# A nanobody against 6-phosphogluconolactonase

The target is 6-phosphogluconolactonase from Pseudomonadota, an enzyme of the pentose phosphate pathway. The site considered here combines a strand and a helix near the start of its chain with a few residues near the end.

Target sequence: MKPVRGELVVVPDAKAFAEYGARLFAEEAAAARGRFVAGLAGGSTPRALYERLAAAPWRDSIDWTRIDLVLGDERFVAPDDDKSNVRMIRDALTAHLPAAPRLHQVPFDGMTVDQAAAAYQQDLAEVHGAATLDPSRPFFDLCLLGMGDDGHTASLLPGQDDLLGERQRWVIPVTKGRPEARVTLTYPILESARVVVFLVSGAGKRDMLDRVLSGSDRDVPAARLRPVGRLIWLADRDAAGRWAD

The binder is a nanobody (VHH) of 124 residues.

Starting sequence: QVQLQESGGGLVQAGGSLRLSCTTSGVTSSIQALSWFRQAPGEEREFVGAIYTFFGSTYYADSVKGRFTISRDNAKNTFYLQMNSLKTEDTAVYYCAAANIYILELPEENFDYWGQGTQVTVSS

Numbering runs sequentially along each chain and follows no antibody scheme. All structures, and all verdicts on whether binding rises, falls or holds, are computed rather than measured. Each step mutates the current lead, meaning the best design so far, and is compared with it.

## The CDR2 and CDR3 loops

Q: Rate Y102→Q in the binder's CDR3: helps, hurts, or neutral?

A: It is predicted to hurt. Glutamine replaces an aromatic ring with a flexible amide. Neither the starting design nor this variant can be placed reliably on the target, so no contact explains the result.

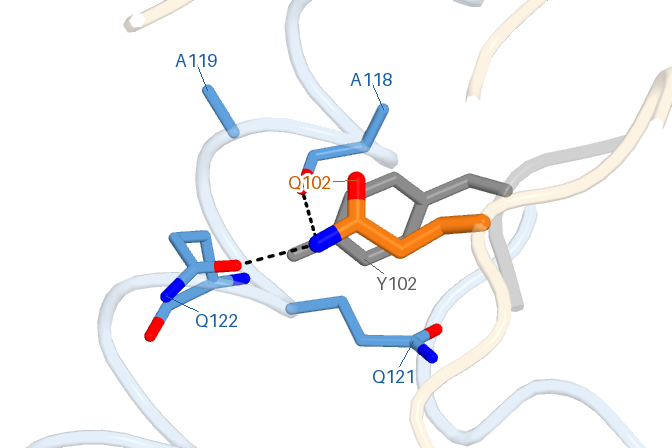
Y102→Q near target A118, A119, Q121 and Q122, with the old binder laid onto the new pose, the old side chain gray, the new one orange and target residues blue. Each close-up shows one of several predicted models, with close polar atoms joined by dashes; a bond that most other predictions lack is treated as absent in the text.

Q: Does F55→Y in CDR2 give better affinity than the current lead has?

A: No, predicted affinity is poorer. Tyrosine keeps the ring and adds a hydroxyl, but with the docking uncertain, that group's surroundings are unknown.

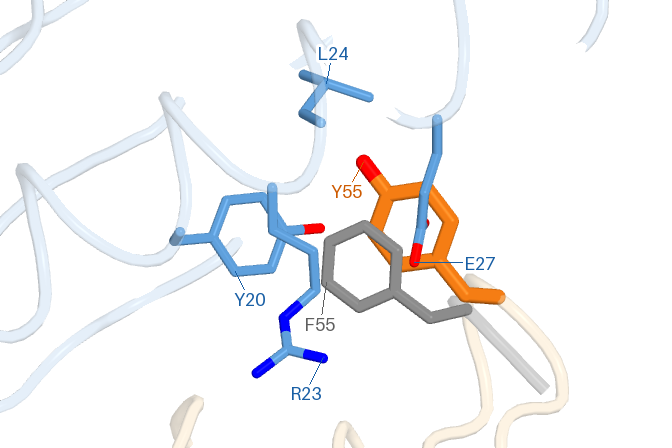
F55→Y with target Y20, R23, L24 and E27.

Q: Could F55→W weaken the interaction?

A: Yes, it is expected to. Tryptophan offers a larger aromatic surface but also needs more room. Again there is no dependable model of its contacts.

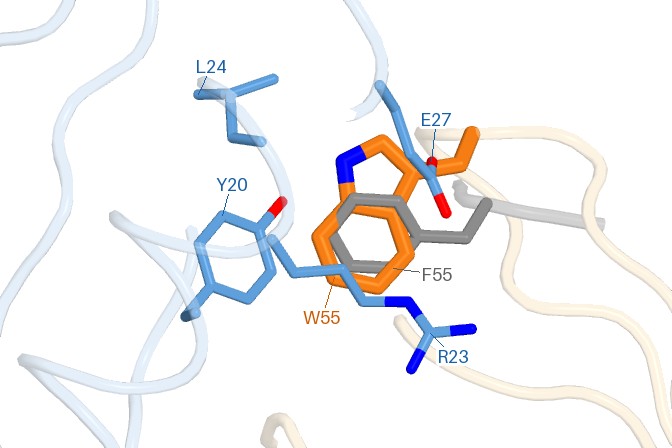
F55→W with target Y20, R23, L24 and E27.

Q: Suppose L104→Y were present in CDR3. Would this become a poorer binder?

A: Yes, a poorer one by prediction. A branched aliphatic side chain becomes a longer ring with a polar tip, and the binder's placement stays unresolved.

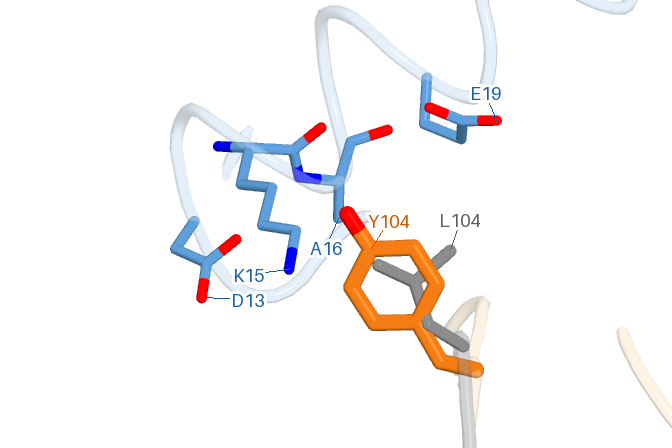
L104→Y with target D13, K15, A16 and E19.

Q: If you tried I101→A in CDR3, what would you anticipate for binding?

A: A decline is computed. Alanine removes most of this position's hydrophobic surface, though neither model is firm enough to show a lost contact.

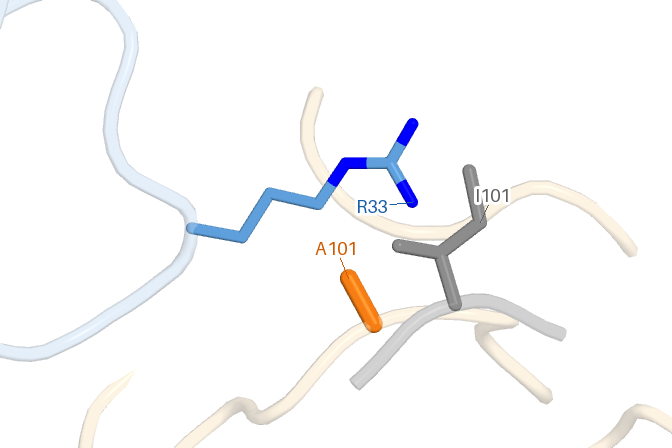
I101→A near target R33, with the old binder laid onto the new pose.

Q: Rate F55→L: helps, hurts, or neutral?

A: It hurts predicted binding. Leucine stays hydrophobic but gives up the flat ring. There are no trustworthy contacts to consult, yet the result suggests that hydrophobicity alone is not enough here.

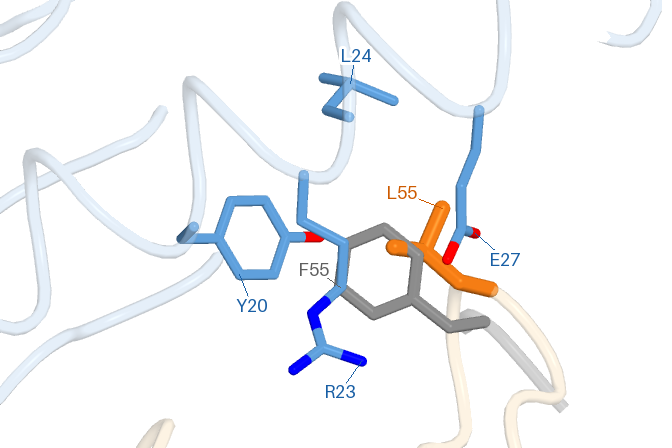
F55→L with target Y20, R23, L24 and E27.

Q: Does F54→I + S57→V in CDR2 give better affinity than the current lead has?

A: No, modelled affinity is poorer. A ring and a small hydroxyl side chain both become branched hydrophobic groups. Their effects cannot be separated, and the binding geometry remains unclear.

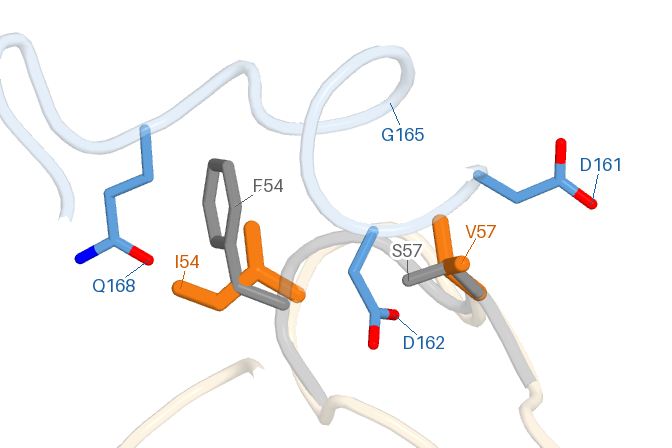
F54→I + S57→V near target D161, D162, G165 and Q168, with the old binder laid onto the new pose.

Q: Could S57→W weaken the interaction?

A: Yes, the prediction is that it does. A small polar residue becomes the bulkiest one available, with no settled complex to show what it meets.

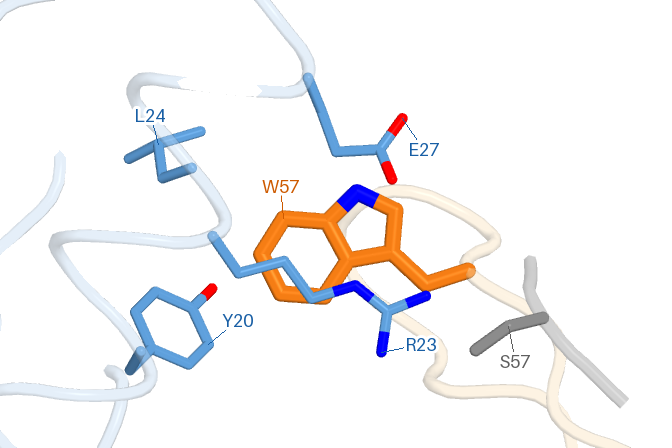
S57→W with target Y20, R23, L24 and E27.

Q: Suppose F55→D were present. Would this become a poorer binder?

A: Yes, it is computed to be poorer. Aspartate puts a negative charge in place of a nonpolar ring, and the docking is still too uncertain to interpret. The starting design remains the current lead.

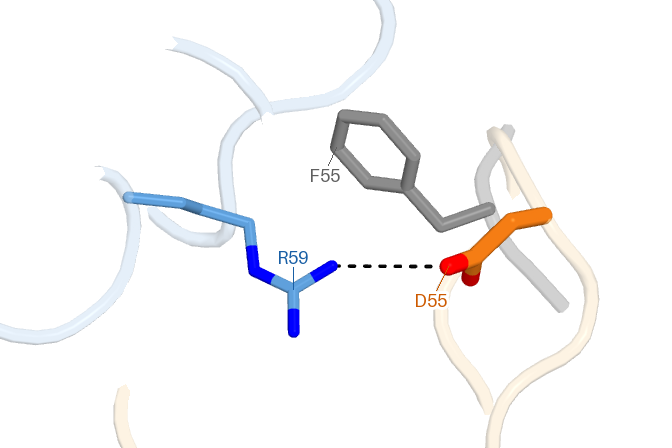
F55→D near target R59, with the old binder laid onto the new pose.

## CDR3 positions 101 to 104

Q: If you tried I101→M, what would you anticipate for binding?

A: A large predicted improvement, and the mutation is carried forward. With isoleucine the binder has no clear place on the target. With methionine it docks in a defined way, and M101 rests against target V10, P12 and R237.

Isoleucine branches next to the backbone, whereas methionine is longer, unbranched and flexible. It plausibly reaches a surface that neither isoleucine nor the short alanine can cover.

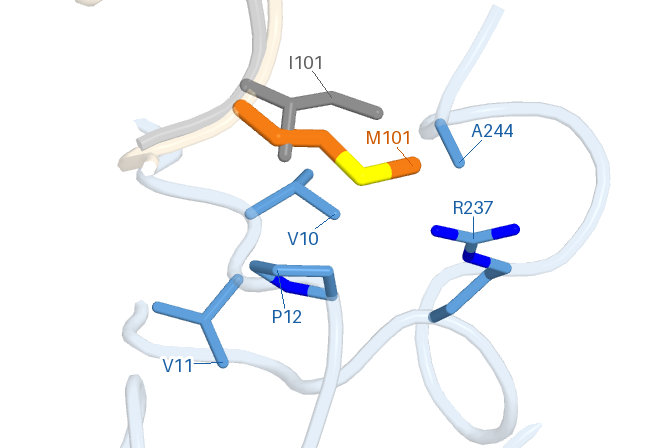
I101→M with target V10, V11, P12, R237 and A244.

Q: Rate Y102→L: helps, hurts, or neutral?

A: It is predicted to hurt badly. In the current lead, the backbone of Y102 hydrogen-bonds to the backbone of target V10 in the strand, and the residue also lies against target Y20 in the helix. With leucine, the defined docking is lost. Leucine and the earlier glutamine have the same backbone groups as tyrosine, so the side chain probably helps hold this segment in place.

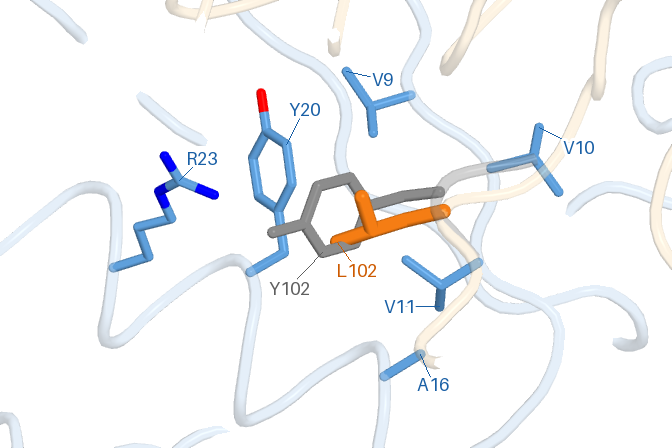
Y102→L with target V9, V10, V11 and Y20, the variant laid onto the earlier design's pose.

Q: Does L104→H give better affinity than the current lead has?

A: No, predicted affinity is far poorer. L104 sits against K15, A16 and E19 on the target helix, while the histidine variant has no reliable placement. Lysine and glutamate have nonpolar stems beneath their charged tips, and together with alanine they may form a patch that suits leucine better than a polar ring.

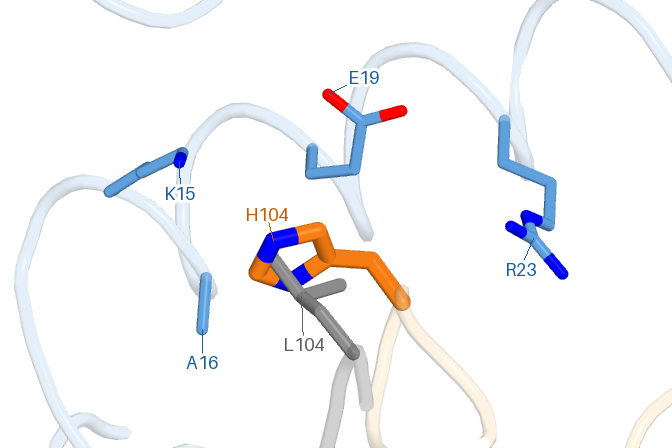
L104→H with target K15, A16, E19 and R23.

## Around the target helix

Q: Could F54→I + L104→Y weaken the interaction?

A: Yes, it is expected to weaken it greatly. In the current lead, F54 touches target L24, R230 and I232, and L104 covers its patch on the helix. The double mutant no longer docks convincingly. L104→Y alone is unfavorable in the starting design, which makes it a suspect, but this step cannot divide the blame.

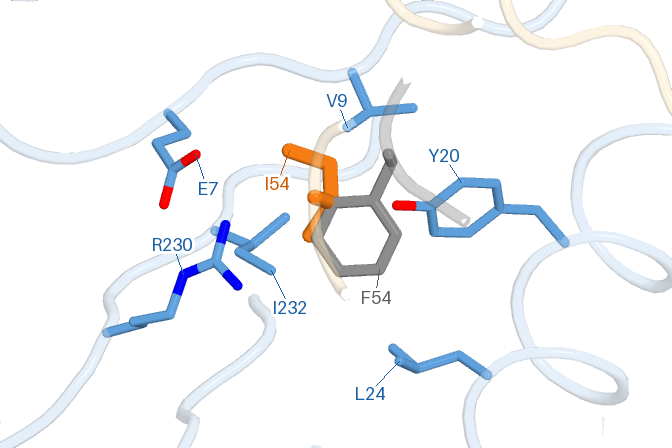
F54→I with target Y20, L24, R230 and I232.

Q: Suppose F55→R were present. Would this become a poorer binder?

A: Yes, a much poorer one by prediction. F55 nestles among Y20, R23, L24 and E27 on the target helix, and with arginine the binder's position becomes uncertain. Arginine could in principle pair with E27, but it also brings positive charge near R23 and removes the ring. Since tyrosine, tryptophan, leucine and aspartate all fall short in the starting design, this spot seems to prefer a nonpolar ring of phenylalanine's size.

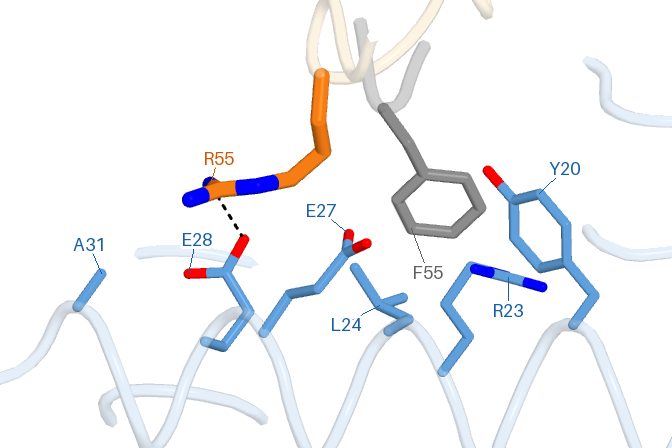
F55→R with target Y20, R23, L24, E27, E28 and A31.

Q: If you tried F54→G, what would you anticipate for binding?

A: An improvement is predicted, and G54 joins M101 in the current lead. The contacts of F54 with target L24, R230 and I232 disappear, and glycine makes no lasting contact of its own. Elsewhere in CDR2, however, binder Y59 gains a hydrogen bond to target R23.

Removing the ring, or giving the backbone glycine's extra freedom, may let the loop settle better against the helix. A side chain can touch the target without being the best choice for its position.

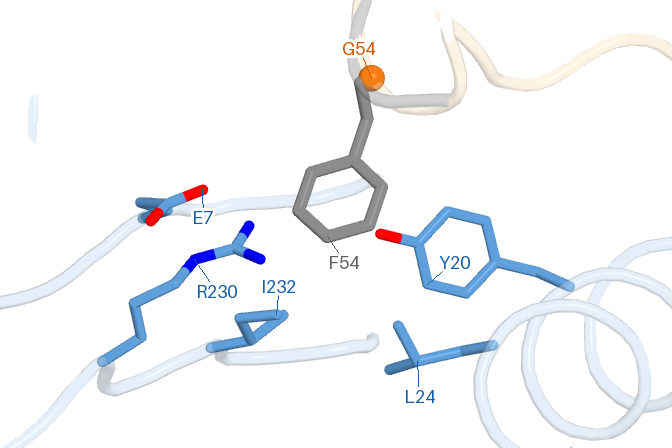
F54→G with target E7, Y20, L24, R230 and I232.

## Along CDR3

Q: Rate Y102→F: helps, hurts, or neutral?

A: It hurts computed binding. Phenylalanine keeps both the backbone hydrogen bond with target V10 and the contact with Y20, and it even adds a contact with V11. The contacts therefore do not explain the decline. The tyrosine hydroxyl appears to matter, although it has no evident partner on the target.

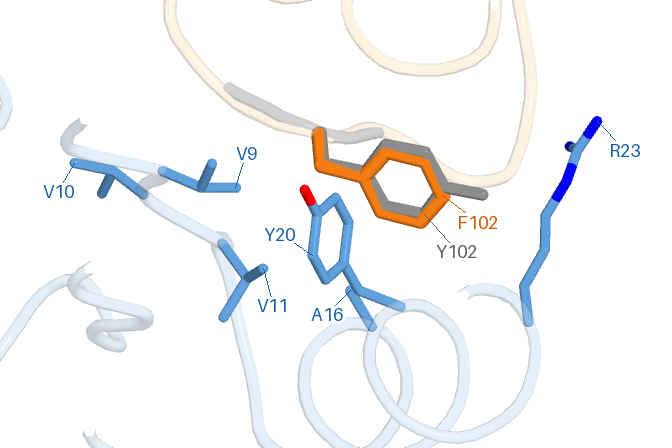
Y102→F with target V9, V10, V11 and Y20.

Q: Does L106→F + D112→N give better affinity than the current lead has?

A: Yes, predicted affinity is better, and both mutations are kept. Neither CDR3 position holds a consistent contact with the target, before or after. A larger hydrophobic group or the loss of a negative charge might alter the loop's shape or electrostatics, but that is conjecture, and neither mutation can be credited alone.

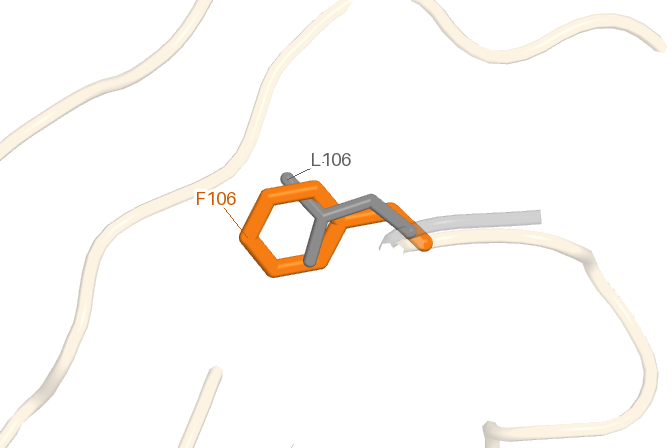
L106→F, with no target residue close enough to be drawn.

## The whole interface

The best design of the series carries F54→G + I101→M + L106→F + D112→N. It is predicted to bind far better than the starting design, and its modelled interface is well defined.

Final sequence: QVQLQESGGGLVQAGGSLRLSCTTSGVTSSIQALSWFRQAPGEEREFVGAIYTGFGSTYYADSVKGRFTISRDNAKNTFYLQMNSLKTEDTAVYYCAAANMYILEFPEENFNYWGQGTQVTVSS

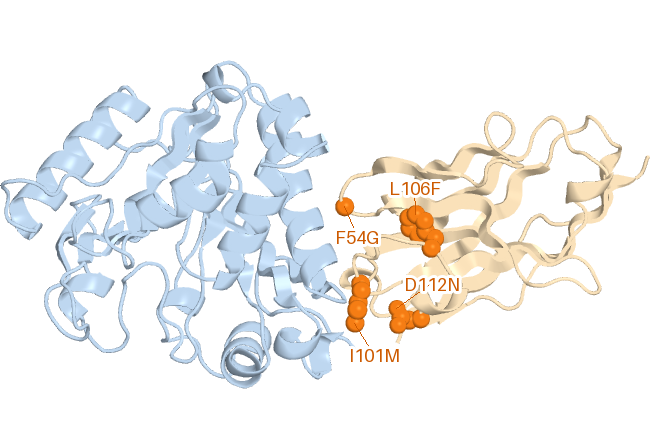
The final complex, with the target pale blue, the binder pale orange and the side chains that differ from the start shown as orange spheres.

What does this target want from a binder? Along its strand and nearby C-terminal residues, the predictions favor a long, flexible hydrophobic side chain at binder position 101, where methionine meets target V10, P12, R237 and A244. They favor tyrosine at 102, pairing with the backbone of V10 and leaning on Y20.

Several untested binder residues surround this core. N100 hydrogen-bonds to the backbone of target A244 and D245. In CDR1, Q32 hydrogen-bonds to the backbone of target L8 and touches V9, while V27 touches target M1.

On the target helix, the predictions favor leucine at binder position 104, against K15, A16 and E19, and phenylalanine at 55, among Y20, R23, L24 and E27. The polar binder residues S57 and Y59 add hydrogen bonds to target R23. Away from direct contact, the preferred choices are glycine at 54 and the pair F106 and N112.

The changes they disfavor are shortening 101 to alanine, replacing F55 or Y102 even with a close aromatic relative, putting a polar ring at 104, and placing bulky tryptophan at 57.